Minibinder design against YbeY

The target is the rRNA maturation RNase YbeY from Candidatus Chisholmbacteria, possibly one domain of it. Its site spans a strand surface, a neighbouring helix and a long loop with exposed hydrophobic side chains. All structures and binding outcomes here are computed, and none is measured.

Target sequence: MVKIVIRAEARFPVNRDRVRGAVGKVVDEYGVKEAVVNVIVVGKRQMAKLNRQWLGREGATDVLSFPLEDVESRESSQAGFVYPPDLPLMLGDVVVCWPEAIKQAAERNVLVDDEVAMLVEHGLRHLLGEHHD

Starting binder, 75 residues: SKTEKIIKNAKKLKKKVKNKEVKKAVDKFIKALKKYPDDKKIAKEGAKYIQYNAYKKGEDVGLLVIQILIQIFLQ

The two are predicted to dock like this:
């Protein structure tokens, strides 16, 4: 089962079912059975800050990914982080910029909900690429 | 130092967290960073541990864990 945690401020009217559908599509393509992914929807100022801090780039971008899974987790067992044996994959975070999604949806002549779904799919494929090695 | 900045952000996260088990996960993260300073793999595993415990308890830690990850890998 794939669990999706969605966080958006009220001023960003995210279609949560569409986002869940987008996540489901990608995890099915990758054959992932047990995972957790966070989808966070932010404004332009917050995205520009993340983009600068994470990638050293100026301005807001449309989507960023912050992976949590690492094939080297064995080395971390020395620190005493204990997990249950059936731990789902903690894939990480996909951060979507709502104003950039609106702009891109207008440019592409599609619904904003469809553009957000596309951005979520792209960000999630990036997280799963980190997991695949 | 970089580790001190990560610990500072983790303490900020702890103040915003409501669930006691998630607070304990943050404390364990801080303890691990003090014992293994500058180990990015341990720091990332600790951030994962915080997010797993938040997920398990239904608590939203949102951008706070992202800020920790940025501090771990920012150079």

The binder's second and third helices meet the loop around target Phe81 and Tyr83, and its fourth reaches target Phe66 and Trp54. Each round mutates the reference, the best binder so far.

Round 1. In silico, E45A/K48R/Y55E should lower affinity. Binder Ala45 lacks glutamate's side-chain hydrogen bond to target Tyr83, and Arg48 trades a salt bridge with target Glu69 for a bond to the Pro67 backbone. Binder Glu55 pairs with target Lys3, apparently without making up the loss.

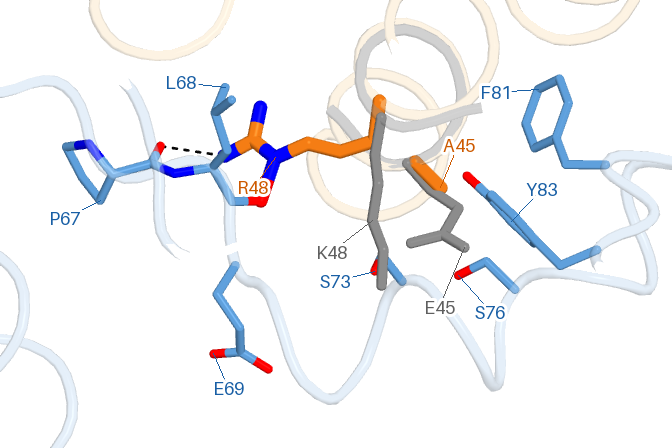
K48R and E45A near target Pro67, Glu69 and Tyr83, with old side chains gray, new ones orange and target residues blue. Throughout, dashed lines are the polar contacts of just the one model drawn; the description keeps to bonds found in a majority of the models.

Round 2. For the E45Q/Q51E/L69R variant, binding probably improves. Binder Arg69, in the fourth helix, keeps leucine's contact with target Leu68 while adding bonds to the Phe66 and Pro67 backbone and a salt bridge with Asp93. That charge may also offset binder Glu51, which lies near the same aspartate. Binder Gln45 touches target Val71 and Phe81. All three mutations enter the reference.

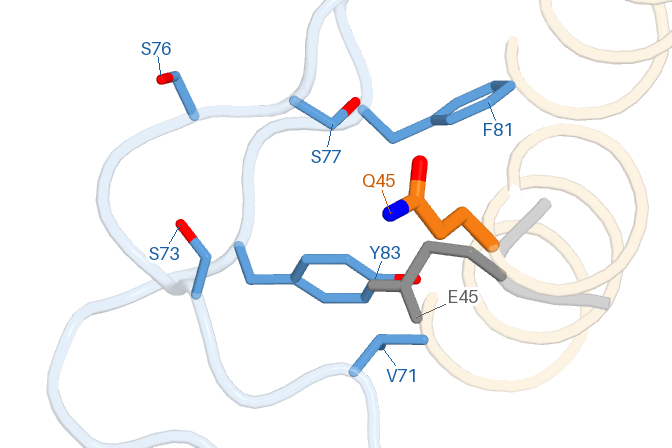
E45Q beside target Val71, Phe81 and Tyr83.

Round 3. The model suggests that D60A/R69Q/F73L leaves affinity far lower than before. Binder Ala60 cannot pair with target Arg7, and Gln69 keeps the bond to target Pro67 but loses those to Phe66 and Asp93. Binder Leu73 still meets target Trp54, so the lost polar contacts are the likelier cause.

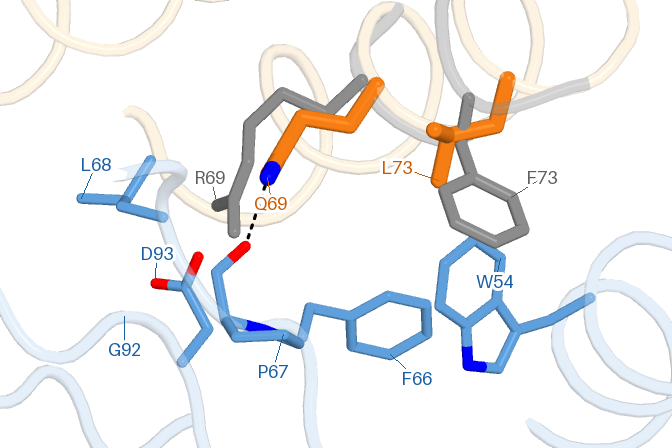
R69Q and F73L with target Trp54, Phe66, Pro67 and Asp93.

Round 4. The predicted interaction of Y49Q/E51D/L74F loses much strength against the reference. No reliable pose emerges, leaving only the old contacts as clues. Binder Tyr49 lies along target Phe81, Val82 and Tyr83, and Glu51 bonds to target Asn38; smaller replacements may serve both spots poorly. Binder Leu74 only grazes the target.

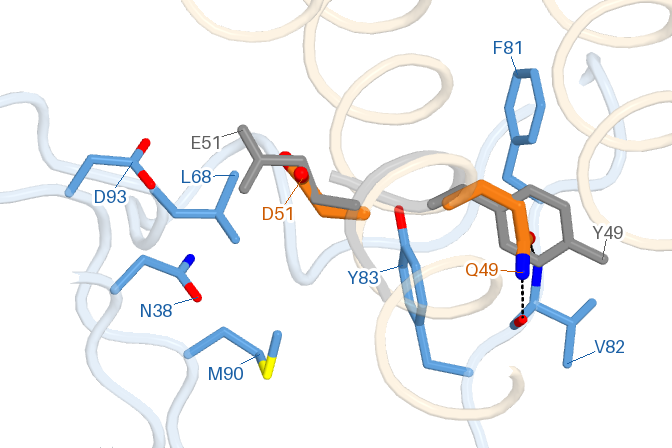
Y49Q and E51D with target Asn38, Phe81 and Tyr83.

Round 5. Entry note: F29E/Y52H/L63E is predicted to bind far less tightly than the reference. The model cannot place it with confidence. Acids replace binder Phe29, which may support the fold, and Leu63, which faces target Ile40 and Val42. Histidine also offers less nonpolar surface than binder Tyr52 for the patch of target Tyr83, Pro84, Leu87 and Met90.

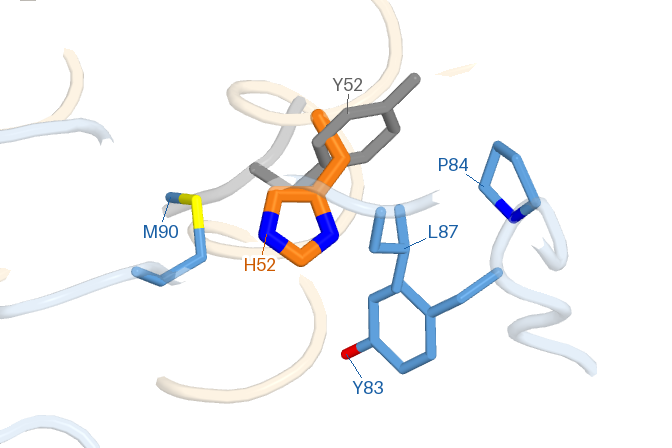
Y52H facing target Tyr83, Pro84, Leu87 and Met90.

Round 6. In silico, L63V/Q67E should raise affinity. The shorter binder Val63 exchanges target Ile40 and Val42 for Leu50, keeping Gln46. At binder position 67, a loosely engaged glutamine becomes a glutamate that rests against target Gln53 and forms a salt bridge with Lys49. A closer fit to this target helix plausibly explains the gain, and both mutations are kept.

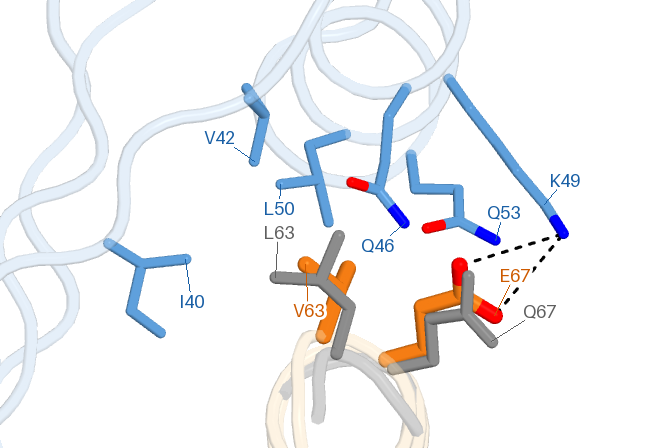
L63V and Q67E by target Gln46, Lys49, Leu50 and Gln53.

Round 7. For the V26I/D60N/F73M variant, binding probably stays about the same. Binder Asn60 still touches target Arg7 without the salt bridge, Met73 takes over the contact with target Trp54, and position 26 remains off the interface. The Arg7 charge pair therefore seems dispensable. The reference stands.

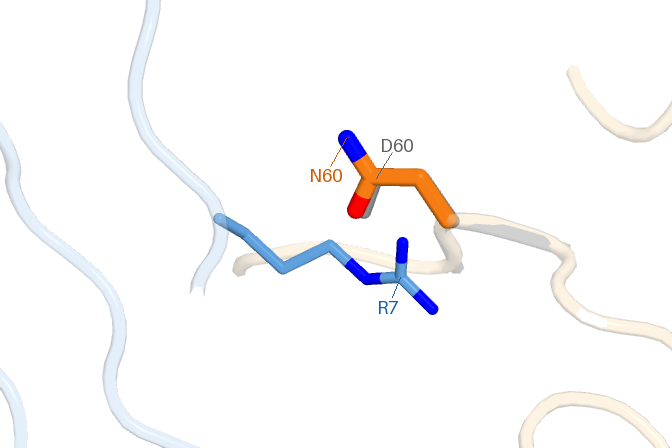
D60N next to target Arg7.

Round 8. The model suggests that Q45V/E59Q/V63F leaves affinity much lower. Binder Val45 keeps most of glutamine's contacts but misses target Glu75, and Gln59 loses a backbone bond to target Arg7. Binder Phe63 reaches target Lys49 while Glu67 comes off target Gln53, which hints at crowding, though these shifts look modest for so large a drop.

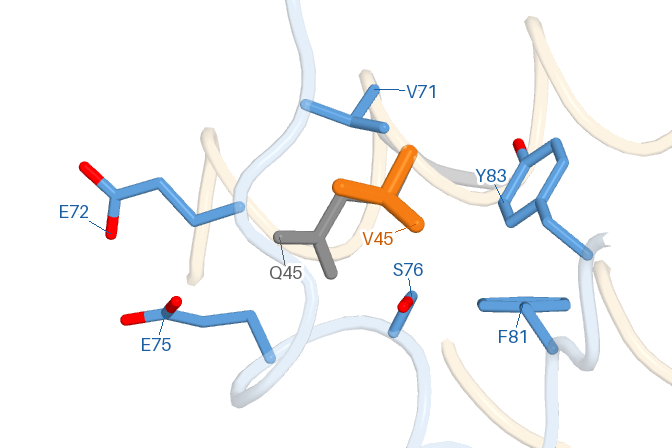
Q45V among target Val71, Glu75, Ser76 and Phe81.

Round 9. The computed interaction of E51L/E67M/R69M is far weaker than that of the reference. Its placement is uncertain. Nonpolar side chains cannot reproduce the bonds from binder Glu51 to target Asn38, Glu67 to target Lys49, or Arg69 to target Asp93 and the nearby backbone, and their joint removal probably accounts for the result.

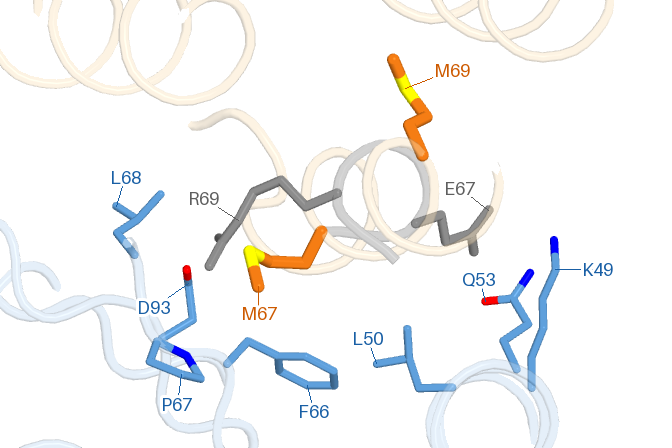
E67M and R69M laid onto the reference pose, near target Lys49, Pro67 and Asp93.

Round 10. Entry note: E51F/V63P/R69L is expected to bind much less tightly. Binder Phe51 gains contact with target Leu68 and Met90 but cannot hydrogen-bond to Asn38. Binder Pro63 leaves the target helix for Arg7, and Leu69 retains only target Leu68. Added hydrophobic contact seems a poor substitute for the polar network.

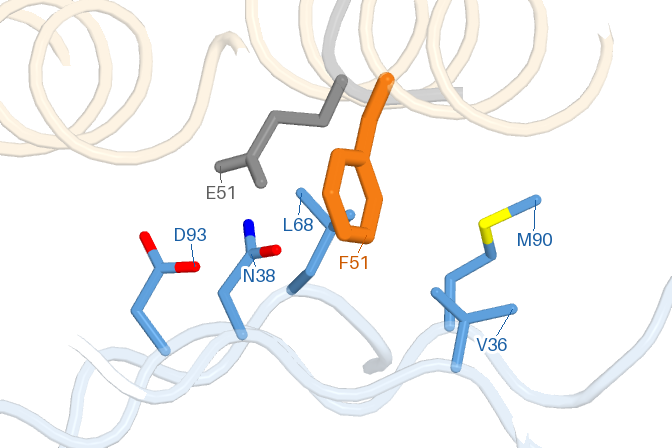
E51F near target Asn38, Leu68 and Met90.

Round 11. In silico, D60E/E67W should lower affinity sharply. Binder Glu60 keeps its charge yet loses the salt bridge to target Arg7. Binder Trp67 spreads over target Lys49, Leu50 and Gln53 but cannot pair with the lysine. Farther away, binder Lys44 switches from target Glu69 to Asp70, so the bulky ring may be shifting the binder.

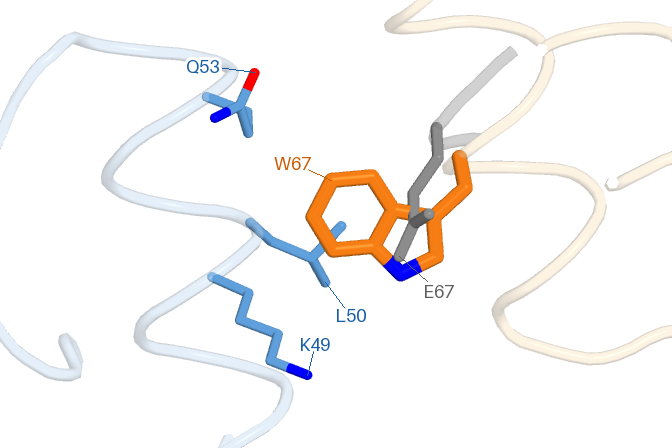
E67W against target Lys49, Leu50 and Gln53.

Round 12. For the K28L/E59I/D60N variant, binding probably improves. Binder Asn60 now hydrogen-bonds to the backbone of target Val5 and Val39, and the main chain of binder Asn60 and Val61 bonds to target Arg7. The same asparagine lacks these bonds in round 7, so neighbouring Ile59, itself hardly in contact, may help position the loop. Binder Leu28 adds target Gly80 to its Phe81 contact. All three are carried forward.

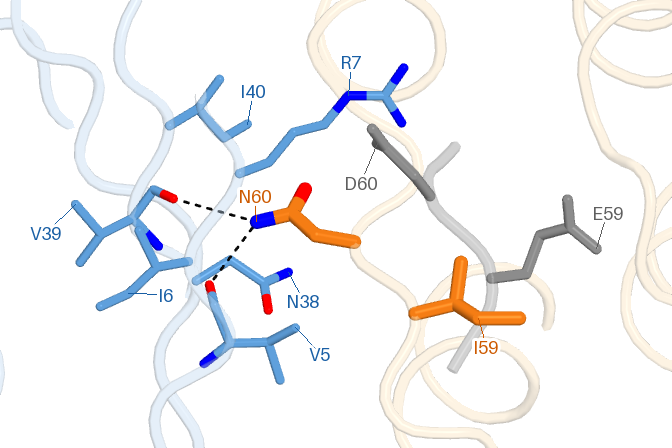
D60N and E59I along target Val5, Arg7 and Val39.

Round 13. The model suggests that K48H/Y52F/E67R leaves affinity about where it was. Binder His48 bonds to target Tyr83 instead of the Glu69 backbone, and Phe52 covers tyrosine's patch plus target Pro88. Binder Arg67 keeps contact with target Gln53 but puts a like charge beside Lys49. Gains and losses may cancel, and the reference is unchanged.

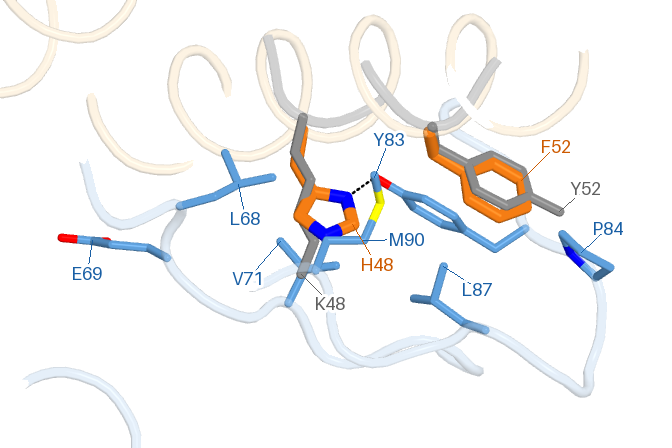
K48H and Y52F with target Glu69, Tyr83, Leu87 and Met90.

Round 14. The modelled interaction of I42K/N60M/R69L loses a great deal of strength. No dependable complex is found. Binder Met60 lacks the amide that bonds to the target's strands, Leu69 lacks arginine's polar end, and Lys42 adds charge at the interface rim near target Phe81. Any of these could contribute.

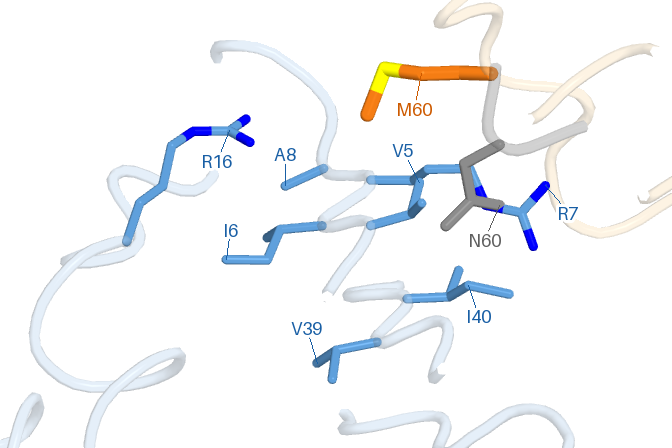
N60M by target Val5, Arg7 and Val39.

Round 15. Entry note: E51N/N60P/R69L is predicted to bind far more weakly than the reference. The pose is again unresolved. Proline at binder position 60 has neither a side-chain amide nor a backbone NH to donate, Leu69 cannot pair with target Asp93, and the shorter Asn51 may fall short of target Asn38.

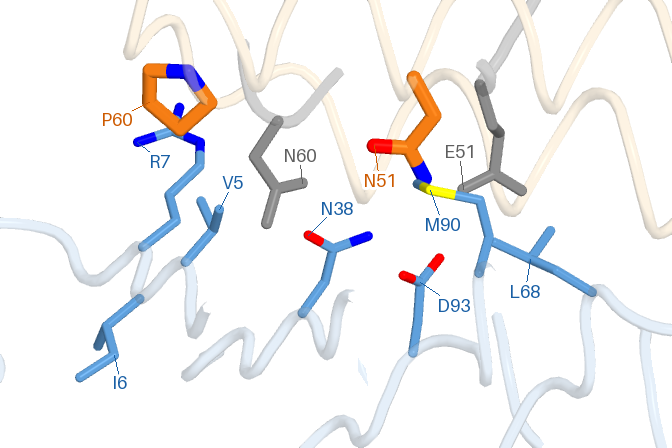
N60P and E51N with target Val5, Arg7, Asn38 and Asp93.

Round 16. In silico, I42V/Y49Q/L74I should lower affinity. Binder Gln49 keeps target Phe81 and the backbone bond with Tyr83 but loses Val82, while binder Leu28 slips off target Gly80. Positions 42 and 74 are peripheral, so the missing ring is the likeliest cause. The milder drop suggests that Y49Q is not the whole explanation for round 4.

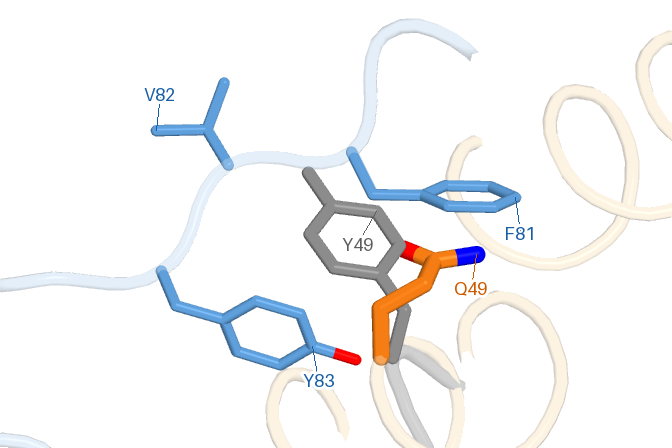
Y49Q beside target Phe81, Val82 and Tyr83.

Round 17. For the A32L/V63N/R69V variant, binding probably deteriorates severely. The model settles on no trustworthy arrangement. Binder Leu32 may crowd target Phe81, Asn63 brings a polar group to a spot lined by target Ile40 and Leu50, and Val69 cannot supply arginine's bonds.

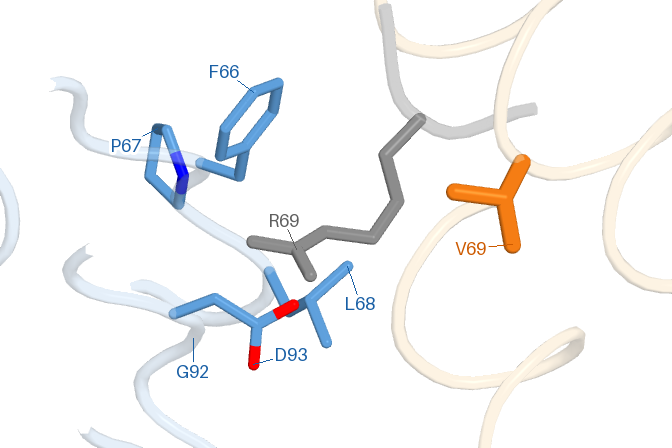
R69V near target Phe66, Pro67 and Asp93.

The best design is the round 12 variant, carrying K28L/E45Q/Q51E/E59I/D60N/L63V/Q67E/L69R. It is predicted to bind far better than the starting binder, with a confidently modelled interface.

Final sequence: SKTEKIIKNAKKLKKKVKNKEVKKAVDLFIKALKKYPDDKKIAKQGAKYIEYNAYKKGINVGVLVIEIRIQIFLQ

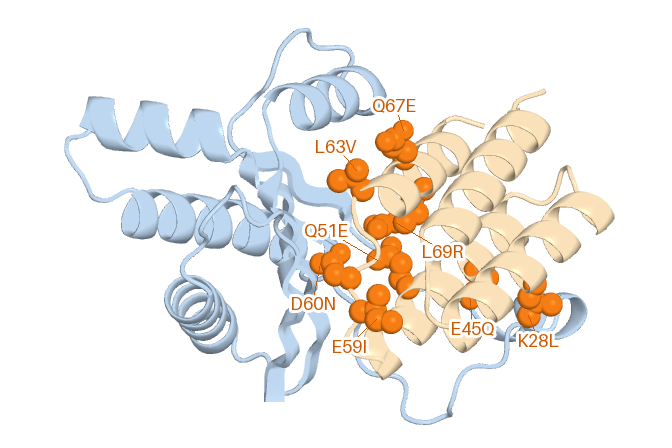
The final complex, with the target pale blue, the binder pale orange and side chains that differ from the start as orange spheres.

The predictions favor hydrophobic cover at both ends of this site, with well-placed polar groups between, although no round isolates a single mutation. On the loop around target Phe81 and Tyr83, they favor aromatic rings at binder positions 49 and 52, supported by Leu28, Ala32 and Gln45. At the other end, binder Ile66, Ile70 and Phe73 cover target Phe66 and Trp54, and a compact Val63 suits target Ile40 and Leu50.

The most consistent preference is for binder Arg69, which engages target Asp93 and the adjacent loop backbone; every variant that replaces it has much weaker predicted binding. Binder Asn60, alongside Ile59, suits the exposed backbone of the target's strands, and Glu51 bonds to target Asn38. Binder Glu67 complements target Lys49, though arginine is tolerated there in combination with other mutations. The predictions argue against swapping these polar residues for nonpolar ones, putting proline at 60 or 63, placing bulky rings at 63 or 67, and making position 63 polar.